# Mutating a minibinder against a beta/gamma crystallin 'Greek key' protein

The target is a bacterial beta/gamma crystallin 'Greek key' domain-containing protein.

Target sequence: MLARLALPLLFIAAPAFAQEPMSGAEFEAYATGRTLTYAAEGGVFGTEQYLPGRRVIWAFTDDICKEGSWYEDRDMICFAYEDPSAPQCWKFWREGDGLKAQFEGDPAGTELSEVAQSDEPLRCPGPDVGV

Starting minibinder: ETVVAIIRRLDDDNYRVTFFYPNGRVTVEDMTRDELEELLSYSAEVIPNRLGDRRFRVKLRLRERLRR

Here is the predicted structure of the unmutated complex.
Amino acid sequence: MLARLALPLLFIAAPAFAQEPMSGAEFEAYATGRTLTYAAEGGVFGTEQYLPGRRVIWAFTDDICKEGSWYEDRDMICFAYEDPSAPQCWKFWREGDGLKAQFEGDPAGTELSEVAQSDEPLRCPGPDVGV
Amino acid sequence: ETVVAIIRRLDDDNYRVTFFYPNGRVTVEDMTRDELEELLSYSAEVIPNRLGDRRFRVKLRLRERLRR
Repeated sequence: MLARLALPLLFIAAPAFAQEPMSGAEFEAYATGRTLTYAAEGGVFGTEQYLPGRRVIWAFTDDICKEGSWYEDRDMICFAYEDPSAPQCWKFWREGDGLKAQFEGDPAGTELSEVAQSDEPLRCPGPDVGV
Repeated sequence: ETVVAIIRRLDDDNYRVTFFYPNGRVTVEDMTRDELEELLSYSAEVIPNRLGDRRFRVKLRLRERLRR
């Protein structure tokens, strides 16, 4: 009898789903003023500095820097760089002390994870990735 | 100038490749092992995961030989 009463506690309506993606406001509060390094499955991918006004400076490892901006679209954070007609949109979550991002065009297969952060500006170009 | 690719193996002979173009466009393409080997013949830089899990990331030199 008591064991049946314990089953409802296991189902505290905790959804089996992943946590909701970050809103634009949550993402802005986390990222602005920081420089974040992201890794893909094969290692360090690139580094992005987040500036006030939802502006960014991005560099792939050992590549030139590119300026861009971001905006919220539904539950996604969308980035526009040289070609604003082809934005790239990502869902972001907090994961541990960092971020995880999934590309909306391939959410199951194209994923980035934050592996480093700094309060310093991005050094373009830089071997400062990965650390 | 430089296209960055993330490569994932789907099964024995099939791979999913995500291309990150210099202008910010991102595309996804599934390809066979033979197509992938041809892709890598252009130029490749494999960057292992620094956390000890090996994956592939490829830096490709797409020449300015545009398709015109």

All structures and outcomes here are computed predictions, untested by experiment.

## Trial 1

Problem: Is predicted binding gained or reduced with Ile6Arg in the starting binder?

Solution: Reduced. Ile6, on strand 1, rests against target Ala40 and Phe45, whereas the mutant cannot be placed reliably. This nonpolar patch probably disfavors a charge. The starting design remains the parent, meaning the best so far.

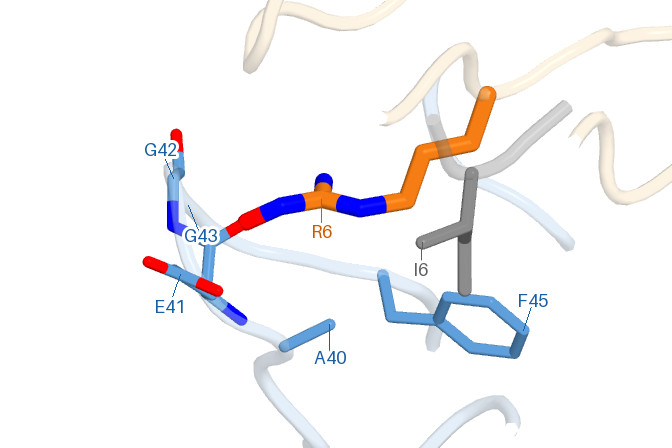
Ile6Arg, with the old side chain gray, the new one orange, and target residues, including Ala40 and Phe45, blue. Here and below, any dashes link polar atoms that lie close in one sampled model; the text goes by what most predictions agree on, which may be fewer bonds.

## Trial 2

Problem: What's the predicted binding verdict on Ile6Phe + Asn23Ser?

Solution: Favorable: stronger binding. Phe6 keeps target Ala40 and Phe45 and adds Thr110, perhaps filling the patch better. Loop residue 23 trades a backbone hydrogen bond with target Asp83 for packing on Glu82. The binder also shifts, bringing its Thr18 and Phe20 onto target Phe103, so credit is hard to assign. Both mutations carry forward.

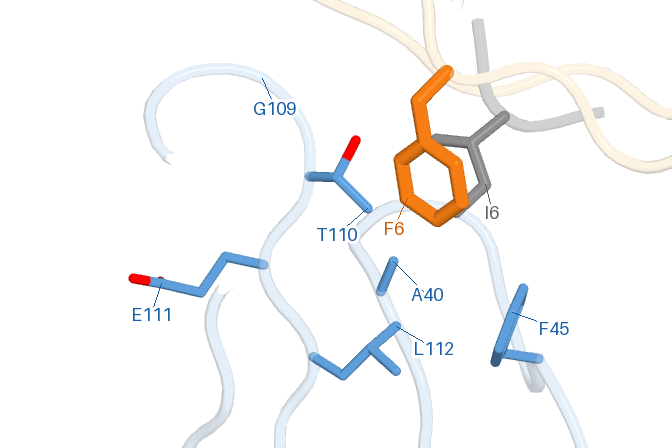
Ile6Phe beside target Ala40, Phe45, Thr110 and Leu112.

## Trial 3

Problem: Compared with the parent, does Pro22Ser + Arg57Met improve modelled binding?

Solution: Yes, it improves. On strand 4, Arg57 hydrogen-bonds to the backbone of target Glu41 and Gly42. Met57 instead lies across target Ala40, Gly43, Val44 and Phe45, pairing backbones with Glu41. This nonpolar packing may help, though Ser22, which keeps its loop's contact with target Phe60, could contribute. Both mutations join the parent.

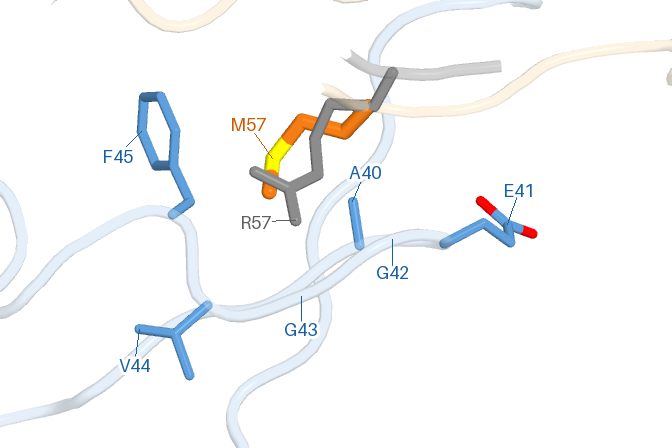
Arg57Met beside target Ala40 through Phe45.

## Trial 4

Problem: Does Arg8His + Arg55Val weaken or strengthen predicted binding?

Solution: It weakens it. On strand 1, His8 offers a hydrogen bond in place of Arg8's salt bridge to target Asp106. On strand 4, Val55 forfeits salt bridges to target Glu41 and Glu111. These acidic residues seem to prefer positive partners. The parent stays.

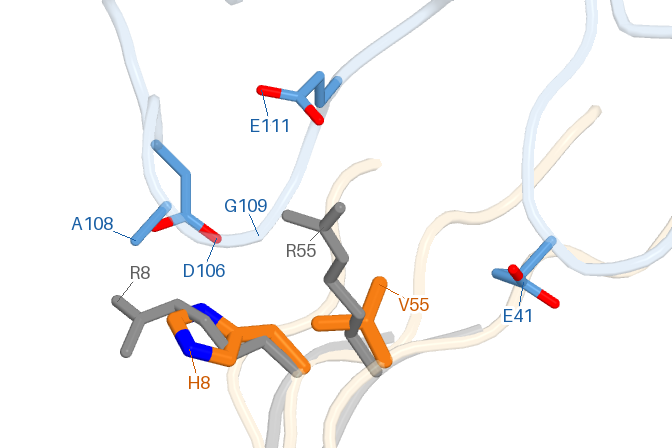
Arg8His + Arg55Val near target Glu41, Asp106 and Glu111.

## Trial 5

Problem: Is computed binding gained or reduced with Arg8Val + Arg16Asn?

Solution: Greatly reduced. Val8 touches target Ala108 but cannot form the salt bridge to Asp106. On strand 2, Asn16 loses Arg16's contact with that aspartate, while binder Arg55 lets go of target Glu41. Lost charge pairing is a likely cause. Neither mutation is kept.

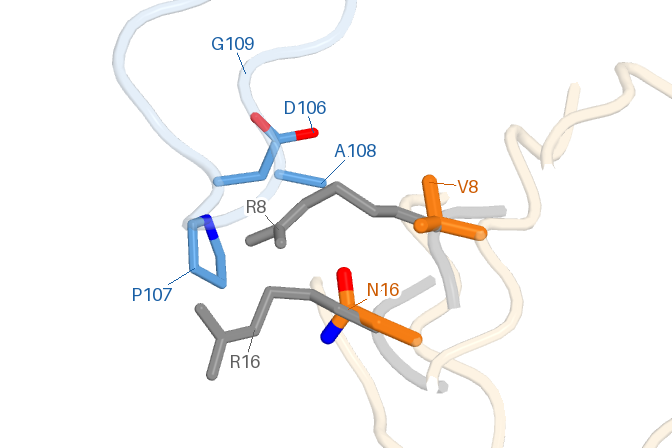
Arg8Val + Arg16Asn beside target Asp106 through Gly109.

## Trial 6

Problem: What's the modelled verdict on Arg50Glu + Met57Phe?

Solution: Unfavorable: much weaker predicted binding. Phe57 covers methionine's patch but lacks the backbone hydrogen bond to target Glu41. Loop residue 50 loses its faint contact with target Glu41 and Gly42. Ring bulk or repulsion between glutamates could be responsible. The parent stands.

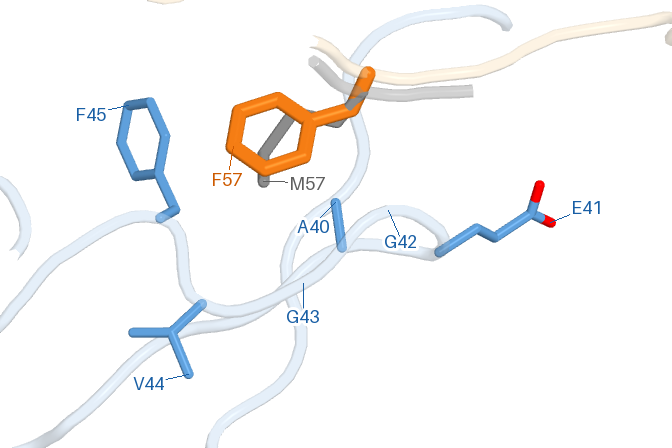
Met57Phe beside target Ala40 through Phe45.

## Trial 7

Problem: Is the Tyr42Glu + Met57Tyr version expected to bind better than the parent?

Solution: No, far worse. Tyr57 hydrogen-bonds to the backbone of target Gly43 and Val44, yet loses the backbone pairing with Glu41, again suggesting that a ring fits awkwardly. Binder position 42, in the helix, has no lasting target contact either way, but could act through charge or folding. Both mutations are dropped.

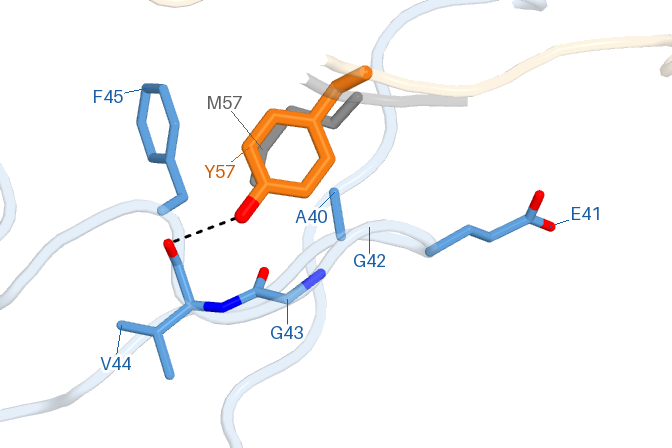
Met57Tyr beside target Ala40 through Phe45.

## Trial 8

Problem: Does Thr2Tyr + Lys59Ser weaken or strengthen computed binding?

Solution: It weakens it. Tyr2, on strand 1, sits more firmly on target Phe60. However, Ser59, on strand 4, loses lysine's light touch on target Thr61, and binder Met57 leaves target Val44. These small changes offer no clear explanation. The parent is retained.

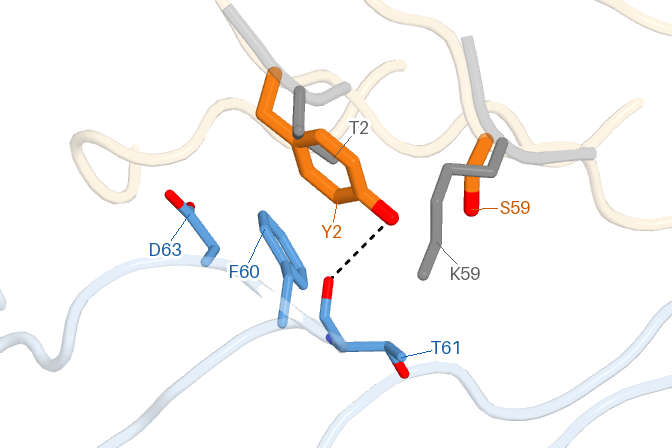
Thr2Tyr + Lys59Ser near target Phe60, Thr61 and Asp63.

## Trial 9

Problem: Is predicted binding gained or reduced with Ser22Trp + Arg50Thr?

Solution: Reduced. Trp22 leaves target Phe60 for Ile64, Cys65 and Lys66, while Thr50 no longer grazes target Glu41 and Gly42. Tryptophan may be too large for serine's spot, though its effect is not isolated. Neither mutation carries forward.

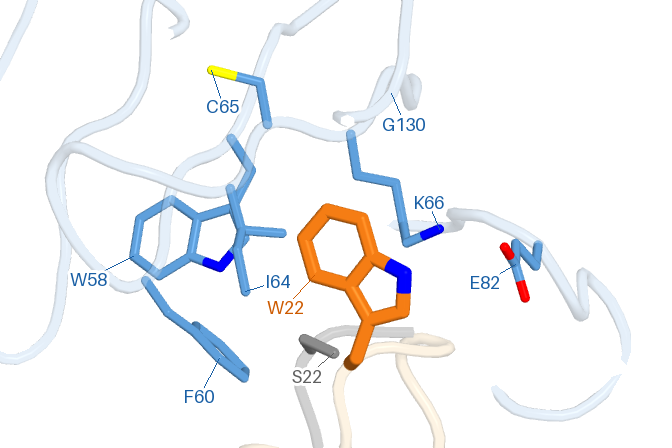
Ser22Trp near target Phe60, Ile64, Cys65 and Lys66.

## Trial 10

Problem: What's the computed binding verdict on Phe56Arg + Met57Val?

Solution: Unfavorable: weaker binding. Val57 keeps only target Ala40, probably being too short to span the patch. Arg56 loses phenylalanine's marginal contact with target Glu41, and binder Arg55 loses its salt bridge to target Glu111. The parent stays.

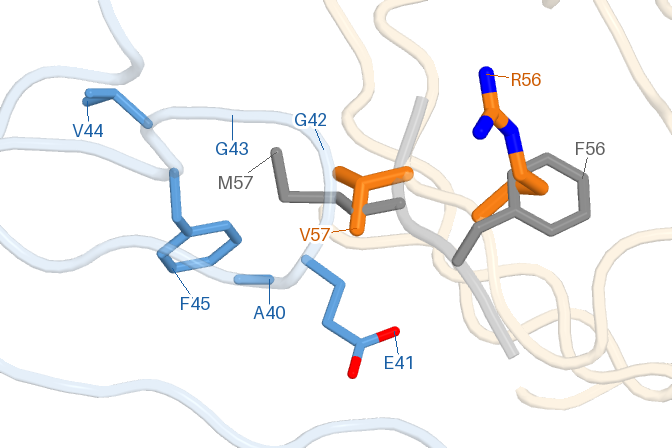
Phe56Arg + Met57Val beside target Ala40 through Phe45.

## Trial 11

Problem: Compared with the parent, does Met57Leu improve predicted binding?

Solution: Yes, it improves. Leu57 keeps methionine's packing and the backbone hydrogen bond with target Glu41, while binder Arg50 settles against target Gly42. Such similar contacts explain little, but the less flexible leucine may pay less to hold its position. This becomes the parent.

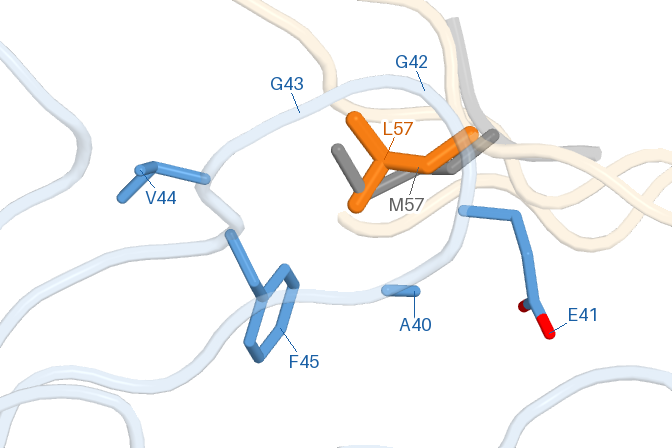
Met57Leu beside target Ala40 through Phe45.

## Trial 12

Problem: Does Glu1Met + Arg8Asp weaken or strengthen modelled binding?

Solution: It weakens it sharply. Binder residue 1 makes no consistent contact in either form. Asp8 loses the salt bridge to target Asp106 and only brushes Ala108, and binder Arg55 loses its bridge to target Glu41. The aspartates plausibly repel each other. Neither mutation is kept.

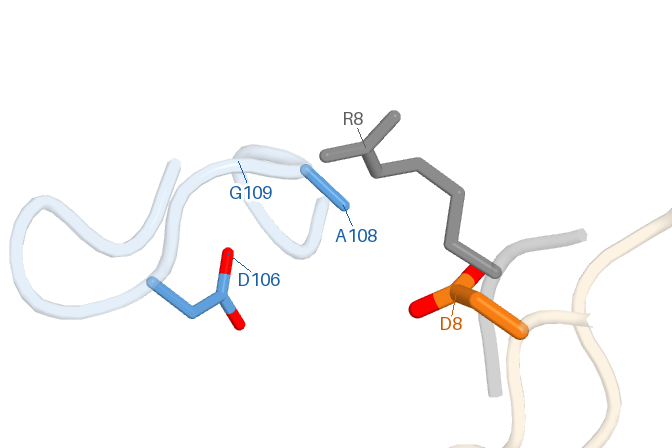
Arg8Asp near target Asp106, Ala108 and Gly109.

## Trial 13

Problem: Is expected binding gained or reduced with Arg8Asn + Phe20Ile?

Solution: Greatly reduced, leaving no dependable binding geometry. In the parent, Phe20 on strand 2 nestles among target Phe45, Gln88, Trp90, Phe103 and Thr110. Isoleucine may underfill this aromatic site, and neutral Asn8 cannot form a salt bridge with target Asp106. The parent stands.

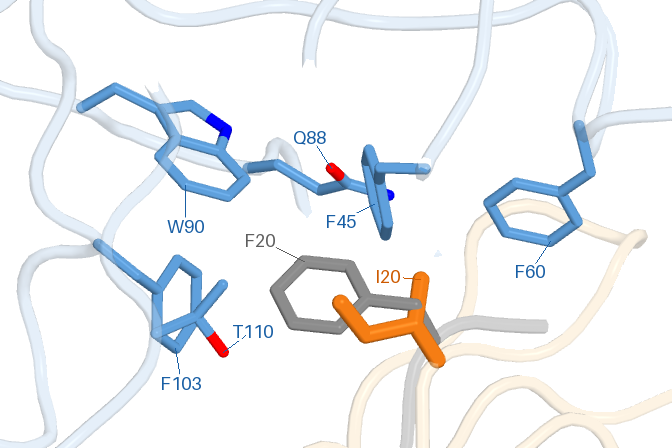
Phe20Ile among target Phe45, Gln88, Trp90 and Phe103.

## Trial 14

Problem: What's the predicted binding verdict on Val26Leu + Leu57Ile?

Solution: Unfavorable: far weaker binding. On strand 3, Leu26 keeps target Phe103 but loses Gln88. Ile57 retains its backbone hydrogen bond but swaps target Val44 for Gly42. Side-chain branching may matter, though these contacts hardly account for so large a drop. Both mutations are discarded.

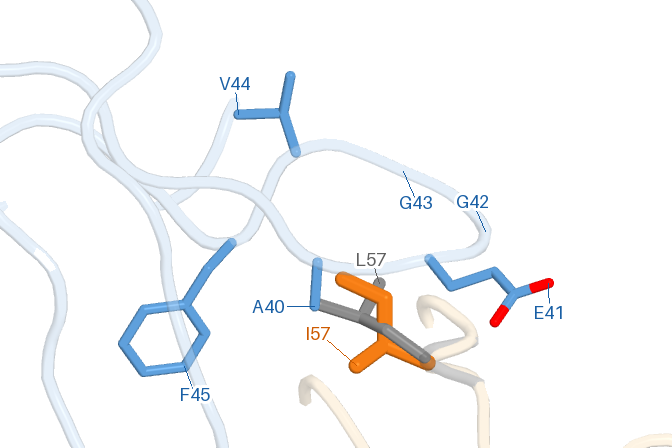
Leu57Ile beside target Ala40 through Phe45.

## Trial 15

Problem: Is the Ser22Tyr + Gly24Tyr version predicted to bind better than the parent?

Solution: No, much worse, and its placement is uncertain. In the parent, Ser22 touches target Phe60, and the backbone of Gly24, on strand 3, hydrogen-bonds to target Gln88. The rings may crowd the interface or distort the binder's turn. The parent is unchanged.

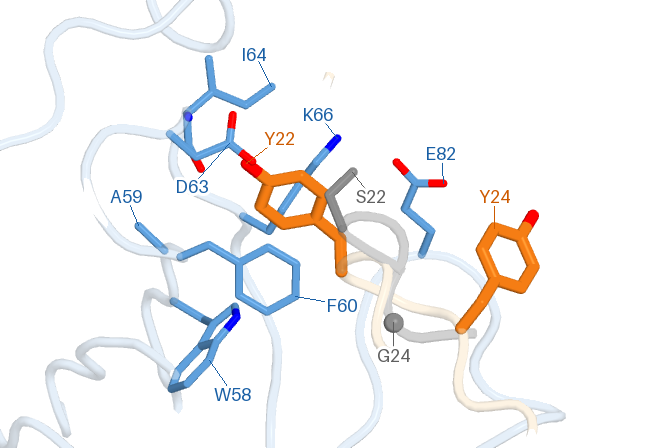
Ser22Tyr + Gly24Tyr, overlaid on the parent's pose, near target Phe60, Ile64 and Glu82.

## Trial 16

Problem: Does Arg16Tyr + Thr18Gln weaken or strengthen computed binding?

Solution: It weakens it greatly. On strand 2, residue 16 moves from target Asp106 to Ala108, and residue 18 trades packing on target Phe103 for hydrogen bonds to Asp106 and Thr110. Binder Arg8 loses its salt bridge, perhaps because Gln18 competes for the aspartate. Neither mutation is kept.

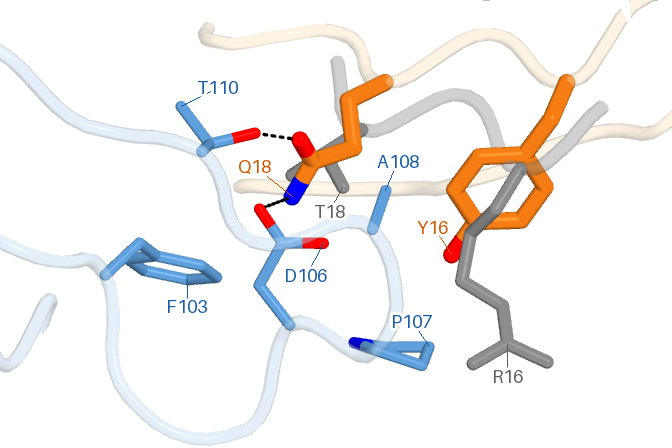
Arg16Tyr + Thr18Gln near target Phe103, Asp106, Ala108 and Thr110.

## What the target wants

The best design carries Ile6Phe + Pro22Ser + Asn23Ser + Arg57Leu and is predicted to bind far better than the start.

Final sequence: ETVVAFIRRLDDDNYRVTFFYSSGRVTVEDMTRDELEELLSYSAEVIPNRLGDRRFLVKLRLRERLRR

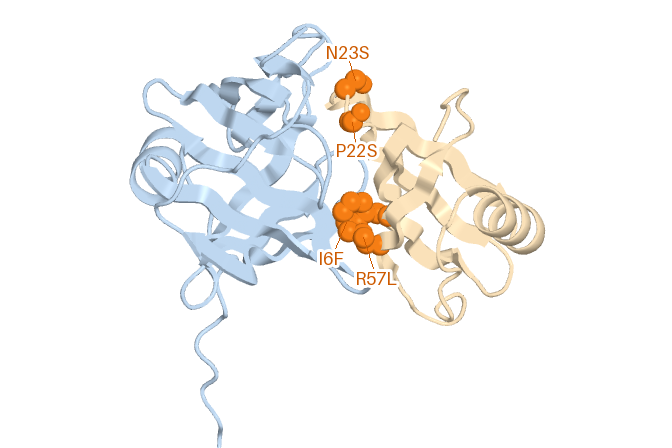
The final complex, with the target pale blue, the binder pale orange, and side chains that differ from the start as orange spheres.

The predictions favor a hydrophobic sheet face on the binder: Phe6 against target Ala40 and Phe45, Phe20 among the target's aromatic rings, and Val26 on target Gln88 and Phe103. At binder position 57, leucine does best, covering target Ala40, Gly43, Val44 and Phe45 while pairing backbones with Glu41.

Around this core, they favor binder Arg8 and Arg16 facing target Asp106, binder Arg55 bridging target Glu41 and Glu111, and small residues at binder positions 22 and 24.

They argue against arginine at binder position 6, removing those flanking arginines, rings or beta-branched side chains at 57, and bulk in the turn. Only Ile6Arg and Met57Leu are tested alone, so the other preferences are inferred from paired mutations.